# A minibinder interface on a Methyloceanibacter SPOR domain-containing protein

The target was a SPOR domain-containing protein from Methyloceanibacter.

Target sequence: MAEPATETEETQEPAEIAALDPVTLPPAANDGSTRYGIEIGSVAKRDELRPLWREYLTKHAALVAGLQPRRVRAPDNRWRLIAGPFANAQDAEGACSLFKRAERPCAATVYAGDAL

Starting minibinder sequence: MEKSYDEMMEELADIFFKLFDLLDEEEREEFLEFARKNIYKPGLSYTQNFLAVRMKFFEERYEKRGEEFSPEMKELFEEMEELKKEIIEYAKSR

Backbone model:
Amino acid sequence: MAEPATETEETQEPAEIAALDPVTLPPAANDGSTRYGIEIGSVAKRDELRPLWREYLTKHAALVAGLQPRRVRAPDNRWRLIAGPFANAQDAEGACSLFKRAERPCAATVYAGDAL
Amino acid sequence: MEKSYDEMMEELADIFFKLFDLLDEEEREEFLEFARKNIYKPGLSYTQNFLAVRMKFFEERYEKRGEEFSPEMKELFEEMEELKKEIIEYAKSR
């Protein structure tokens, strides 16, 4: 098993927009970067993900504006809708508080998977 | 009890959810485009940016087309502006 690189070594300075710009940071030579996301839905079939995301765009624009969707296959063969990216876990948890307040499912996770 | 910062953020989010319920489909699409242009502000958390972008949207809309606001939308907009004042006062007390 390859050793995962830790990304918790962020400088004391918060991530600035410029510091988060992929062009202004060196490419991750060691795979240490972690981007965060939120799981905002789970469906049985892959082709149900786009309708779910369209529902978010049409009925929940207040929540999802500015987020990018990804699809992740779960171990139980379900498909998860991930939105993001977020710079840190706290931002992902903040987004989840907003989703839950609007009665939508949310769990902070890794911003993984393929573009929807 | 005095409102916490988190409570004020939650109240502001609730106001925005109500304001968005009053928008029609075209107006929601305008917001989606607005938000793409206004996602990043240096030094703010996601939640702060979330609230700031939505506040900016409605403040600009009020400035340009405020006479078109329904009574319900005007009331919610006024609540938003009052809460904005409370947030600024909270920030000054720190």

Every structure and binding outcome here came from computational prediction, and none was measured.

## Binder helix 4, helix 2 and the following loop

Step 1 changed binder Ala91 to Leu, in helix 4, and was predicted to lower affinity relative to the starting design, which remained the reference (the best design so far). Alanine had no steady target contact, and leucine only grazed target Asp21. The binder shifted, and its Tyr46 stopped packing against target Asp91. The added hydrophobic bulk apparently found no matching surface.

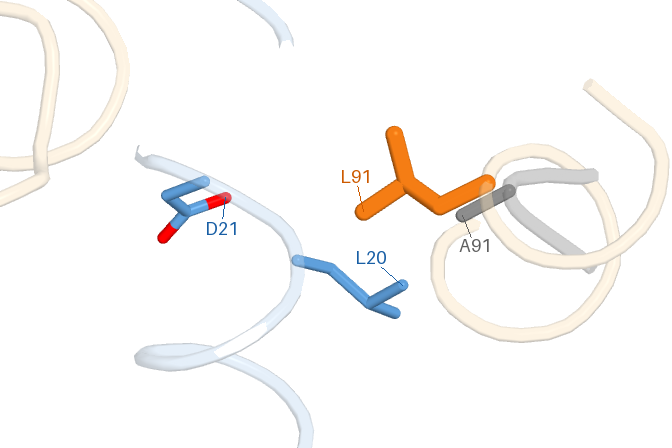
Binder Ala91 to Leu near target Leu20 and Asp21, with the old binder overlaid on the new pose, the old side chain gray, the new one orange and target residues blue. In every panel, a dashed line is a polar contact in that particular model; the text counts only contacts that most of the models share.

In step 2, binder Ala35 to Leu in helix 2, the predicted strength of binding shrank sharply. Leucine packed against target Ala65, which alanine had only brushed. However, the pose moved, and binder Phe17, Phe31 and Phe50 lost their packing against target Ala62, Ala65 and Leu63, respectively. The larger side chain may have wedged these rings away from the target.

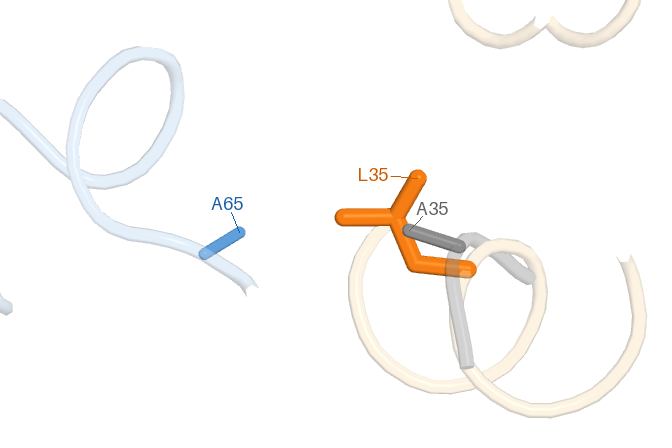
Binder Ala35 to Leu beside target Ala65, with the old binder overlaid on the new pose.

In step 3, binder Pro42 to Tyr, modelled affinity fell far below the reference's. This loop proline had no steady contact, and tyrosine merely skimmed target Leu20, Asp21 and Pro22. In the shifted pose, binder Glu10 gained a hydrogen bond to target Ser97. These contacts did not explain the drop, though proline's rigidity may have helped shape the loop.

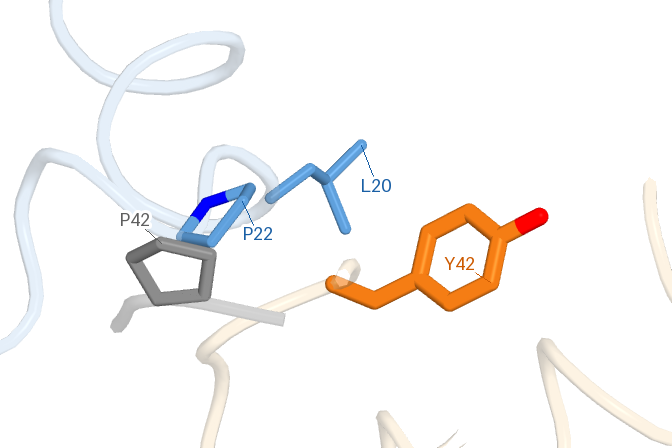
Binder Pro42 to Tyr near target Leu20 and Pro22, with the old binder overlaid on the new pose.

## Binder helix 1 opposite target Arg101

For step 4, binder Phe17 to Leu, binding was expected to be much weaker than the reference's. The ring had spanned two target helices, touching Ala62 and Leu63 on one and Arg101 and Ala102 on the other. Leucine kept only target Ala102, and binder Phe50 lost target Leu63 as the pose moved. Hydrophobicity without the ring's reach seemed insufficient.

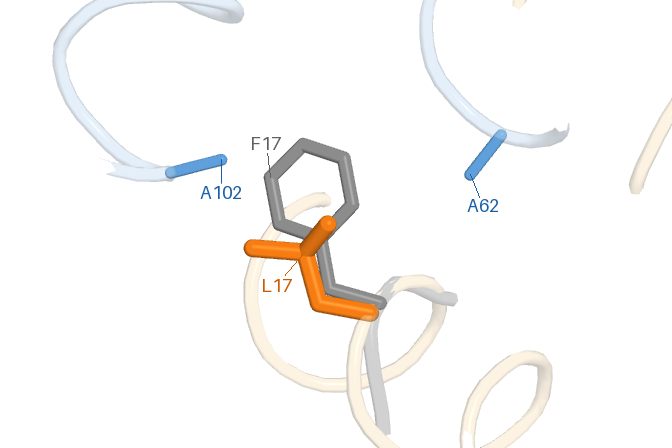
Binder Phe17 to Leu with target Ala62 and Ala102, the old binder overlaid on the new pose.

Under step 5, binder Phe17 to Pro, predicted binding was far worse. The variant could not be placed reliably on the target, so its contacts were unknown. Like leucine, proline removed the bridging ring, and with no backbone amide hydrogen it may also have disrupted helix 1.

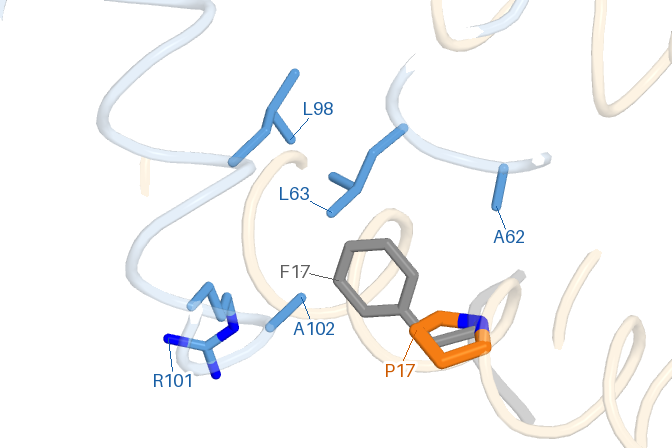
Binder Phe17 to Pro, overlaid on the earlier pose, with target Ala62, Leu63, Leu98, Arg101 and Ala102.

In step 6, binder Glu10 to Gly, predicted affinity went up. Glutamate had packed against target Arg101 and formed a salt bridge with it, whereas glycine kept only the backbone hydrogen bond. Lost contacts alone did not explain a gain. Since binder Asp14 also paired with that arginine, the glutamate may have been dispensable, and its removal may have let the helix settle more favorably. The Gly10 variant became the reference.

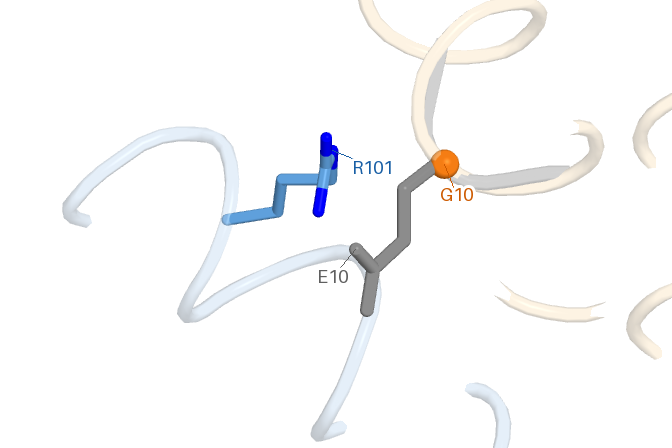
Binder Glu10 to Gly beside target Arg101, with the old binder overlaid on the new pose.

## Around target Thr58 and the target's N-terminal segment

Step 7 combined binder Met9 to Tyr with Arg28 to His and was predicted to enhance affinity. Methionine had rested against target Ile17, while tyrosine had no steady partner. In helix 2, histidine kept arginine's hydrogen bond to the backbone of target Thr58 and added packing against target Lys59 and Ala61. Binder Asp14 lost its packing against target Arg101 as the pose shifted. A compact ring able to hydrogen bond plausibly suited the end of the target helix, but this step did not separate the substitutions. Both were carried into the new reference.

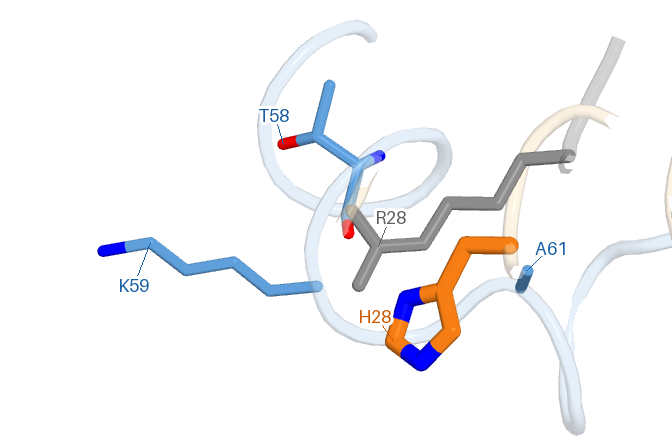
Binder Arg28 to His with target Thr58, Lys59 and Ala61.

In step 8, binder Gln48 to Glu in helix 3, the computed strength of binding grew. Glutamine had lightly touched target Ala18, and glutamate lightly touched target Asp21, a like charge offering no obvious attraction. The benefit may instead have come from the altered pose. Binder Tyr9 now packed against target Leu98, binder His28 against target Thr58, and binder Ser45 hydrogen bonded to target Asp91. In exchange, binder Tyr46 gave up packing against target Asp91 and Leu98, and binder Phe50 against target Ala62. Glu48 joined the reference.

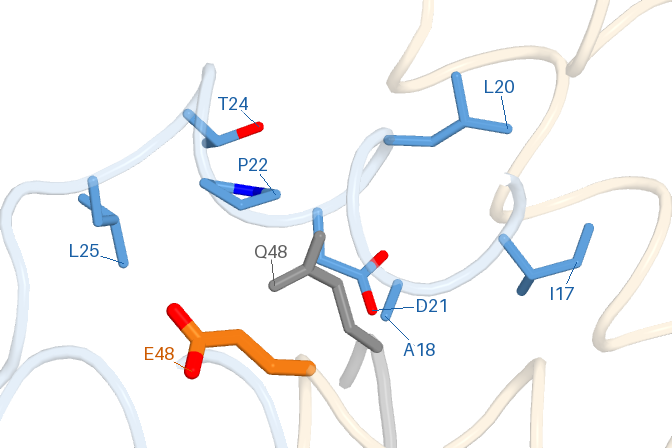
Binder Gln48 to Glu near target Ile17, Ala18, Leu20, Asp21 and Pro22.

In step 9, binder Ala91 to Ser, predicted affinity fell steeply relative to the reference. Neither side chain held a steady target contact. Binder Tyr46 regained packing against target Asp91, but binder Tyr9 left target Leu98, and binder Glu25 and His28 stopped packing against target Thr58. With both leucine and serine disfavored, a small, helix-favoring residue may have suited the binder's own fold here, though direct contacts gave no explanation.

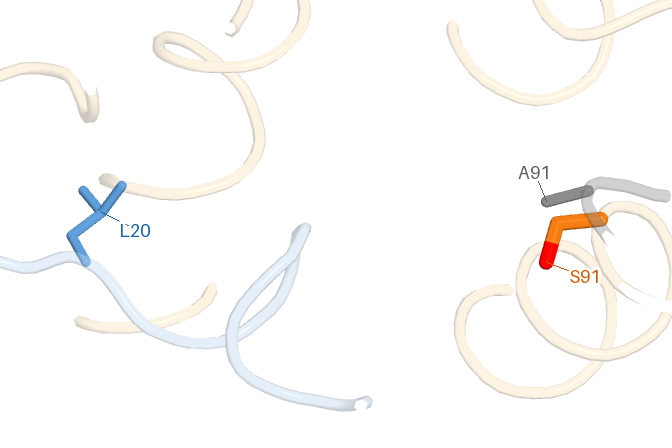
Binder Ala91 to Ser with target Leu20.

## The binder's tyrosines and helix 2

For step 10, binder Asp14 to Trp with Tyr46 to Trp, binding was expected to be far weaker than the reference's. Aspartate had packed against target Arg101 and formed a salt bridge with it. Tyrosine, in helix 3, had sat against target Leu67, Phe86 and Ala95, hydrogen bonding to the backbone of target Leu63 and, through its own backbone, to target Asp91. No trustworthy pose emerged for the variant. The lost charge, the lost hydroxyl or the added bulk could each have contributed.

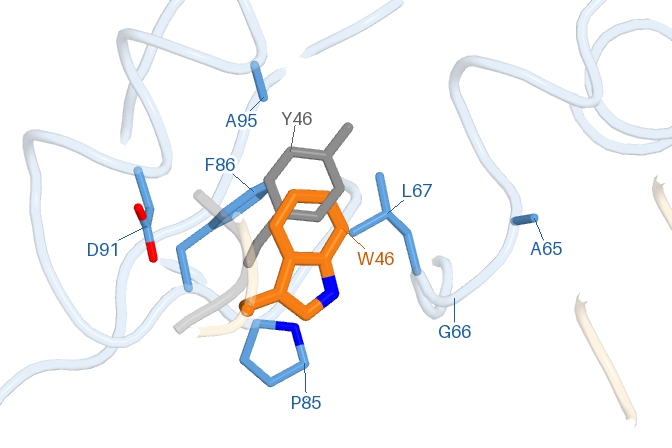
Binder Tyr46 to Trp among target Ala65, Leu67, Phe86, Asp91 and Ala95.

Under step 11, binder Tyr5 to Leu with Tyr40 to Glu, predicted binding was essentially unaffected, and the reference was kept. Neither tyrosine had engaged the target steadily. The new leucine in helix 1 grazed target Pro22, and the loop glutamate found no partner. The shifted pose undid the contact exchange that step 8 had produced elsewhere in the interface, suggesting that this exchange alone did not account for the earlier gain.

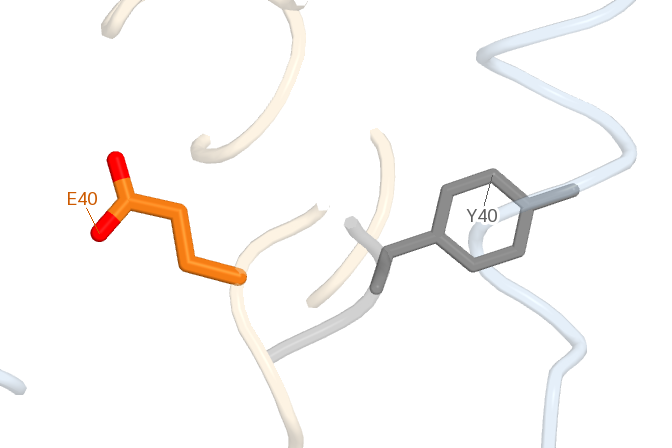
Binder Tyr40 to Glu, with the old binder overlaid on the new pose and no target residue near enough to draw.

In step 12, binder His28 to Met with Arg54 to Phe, predicted affinity went down greatly. Histidine had hydrogen bonded to the backbone of target Thr58 and Lys59 while packing against both and target Ala61. Arginine, in helix 3, had hydrogen bonded to the backbone of target Ala62. The variant's placement was too uncertain to interpret. Neither nonpolar replacement could donate such side-chain bonds, a plausible cause that could not be assigned to either alone.

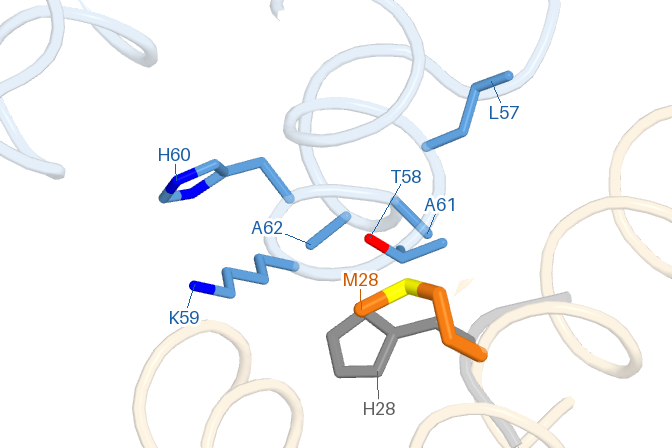
Binder His28 to Met, overlaid on the earlier pose, with target Leu57 through Ala62.

Step 13 paired binder Glu29 to Leu with Leu32 to Phe, both in helix 2, and was predicted to lower affinity. Position 29 lost its faint touch on target Thr58, while phenylalanine met target Leu57, Ala61 and Ala65, just as leucine had. The binder shifted, with gains that included its Asn38 against target Pro22 and its Leu44 against target Glu16. Binder Tyr9 left target Leu98, and binder Glu25 and His28 lost packing against target Thr58. The larger ring may have displaced the helix, but its effect was not isolated.

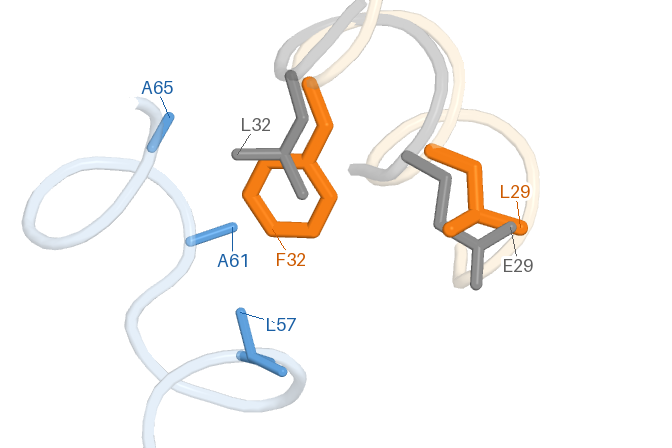
Binder Leu32 to Phe and Glu29 to Leu with target Leu57, Ala61 and Ala65, the old binder overlaid on the new pose.

## Binder helix 1 and the start of helix 3

In step 14, binder Phe20 to Leu in helix 1, the modelled strength of binding shrank drastically. The ring had lain against target Ala62, and the leucine variant yielded no dependable pose. A broad aromatic face may have covered the small alanine in a way that a branched side chain could not.

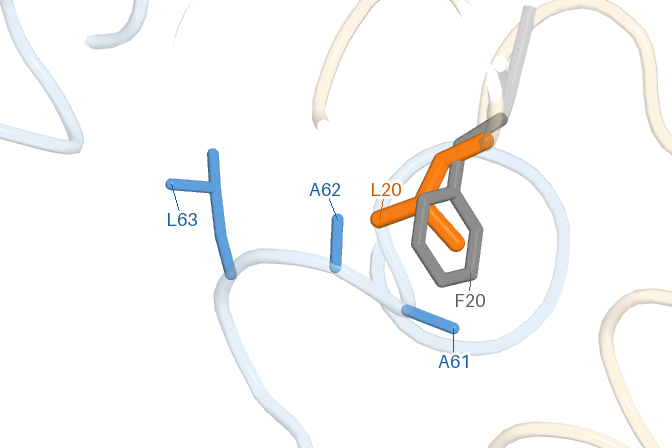
Binder Phe20 to Leu, overlaid on the earlier pose, with target Ala61, Ala62 and Leu63.

In step 15, binder Asp6 to Glu with Ser45 to Gly, predicted affinity fell relative to the reference. Position 6 had no steady contact before or after. The loop serine had packed against and hydrogen bonded to target Asp91, which glycine scarcely reached. Binder Tyr46 and Phe50 gained packing, while binder Tyr9, Glu25 and His28 lost some. The missing hydroxyl or a looser loop could explain the decline, although an effect of position 6 was not excluded.

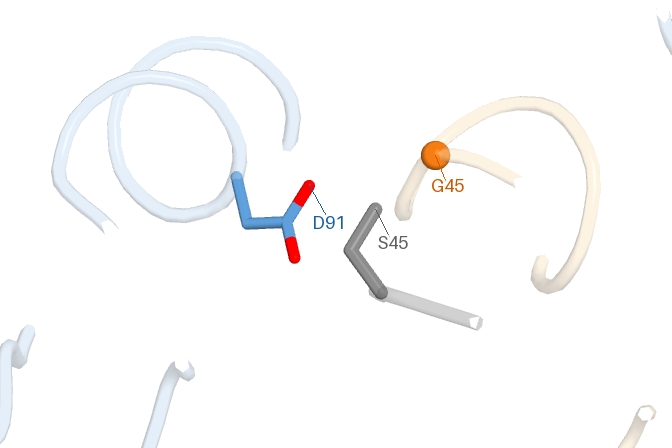
Binder Ser45 to Gly beside target Asp91, with the old binder overlaid on the new pose.

For step 16, binder Phe20 to Val, binding was expected to be much weaker than the reference's. Valine retained target Ala62 and added target Ala61, and binder Ala35 and Arg54 gained contacts with target Ala65. Yet binder Phe17, Glu25 and His28 lost packing against target Arg101, Thr58 and Lys59, respectively. Together with the leucine result, this suggested that the ring's size and shape helped set the binder's orientation.

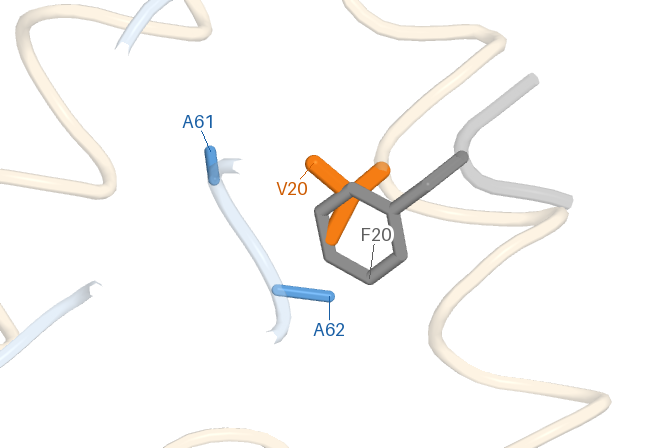
Binder Phe20 to Val with target Ala61 and Ala62.

Under step 17, binder Tyr9 to Met, predicted binding was worse. Tyrosine had packed against target Leu98, whereas the restored methionine made no steady contact. Binder Tyr46 and Phe50 gained packing, but binder His28 lost packing against target Thr58 and Lys59, and binder Ser45 lost its hydrogen bond to target Asp91. This reversal isolated part of step 7 and supported a contribution from tyrosine in this reference, perhaps through steadying the pose.

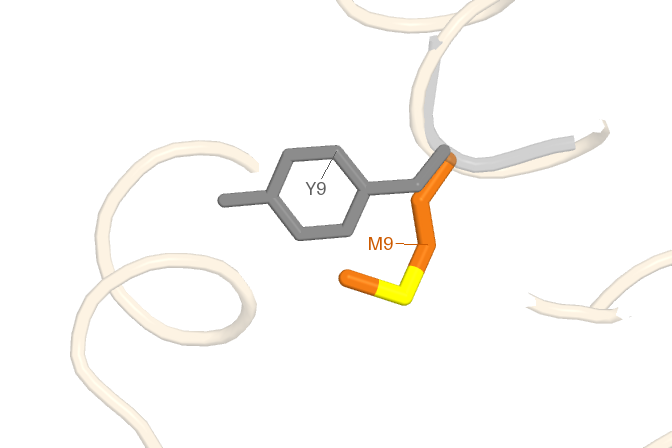
Binder Tyr9 to Met, with the old binder overlaid on the new pose and no target residue near enough to draw.

In step 18, binder Asp14 to Asn with Tyr46 to Val, predicted affinity went down sharply. The variant could not be positioned with confidence. Asparagine lacked the charge for the salt bridge to target Arg101. Valine lacked both the ring that had met target Leu67, Phe86 and Ala95 and the hydroxyl for the backbone of target Leu63. As in step 10, both positions changed together, so their separate importance stayed unresolved.

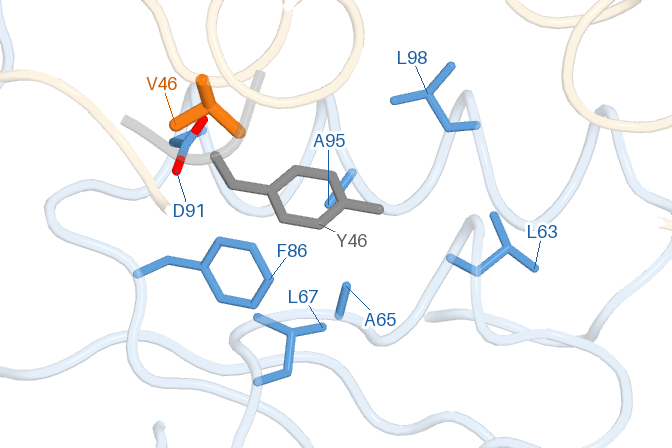
Binder Tyr46 to Val, overlaid on the earlier pose, with target Leu63, Leu67, Phe86, Asp91 and Ala95.

## The whole interface

The best design was the reference established in step 8, carrying Met9 to Tyr, Glu10 to Gly, Arg28 to His and Gln48 to Glu. It was predicted to bind far better than the start, with a confidently modelled interface.

Final sequence: MEKSYDEMYGELADIFFKLFDLLDEEEHEEFLEFARKNIYKPGLSYTENFLAVRMKFFEERYEKRGEEFSPEMKELFEEMEELKKEIIEYAKSR

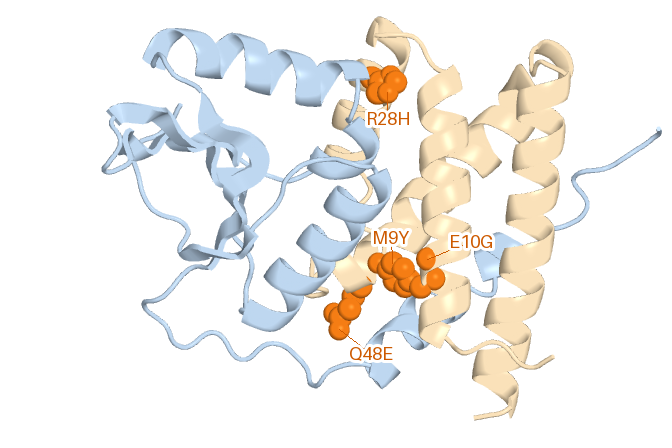
The whole final complex, with the target pale blue, the binder pale orange and side chains that differ from the start as orange spheres.

The predictions favored a binder that covered the target's hydrophobic surface around Ala62, Ala65, Leu98 and Ala102 with aromatic side chains. The clearest evidence came from single substitutions at binder Phe17 and Phe20, followed by Tyr9. Binder Phe31, Leu32 and Phe50 completed this surface, though none was tested alone.

Around it, the favored design had an acid at binder position 14 for target Arg101, a tyrosine at 46 against target Leu67 and Phe86, and hydrogen bond donors at 28 and 54 for the target backbone. Binder Ser45 and Thr47 offered small hydroxyl side chains to target Asp91. These preferences rested on paired substitutions or, for Thr47, on modelled contacts alone. Glycine at binder position 10 and glutamate at 48 each improved predicted binding, for less evident reasons.

The predictions argued against replacing the helix 1 rings at the interface with aliphatic side chains, enlarging binder Ala35, or trading polar contacts for hydrophobic bulk. They also favored keeping binder Pro42 and Ala91, which mattered despite having no steady contact with the target.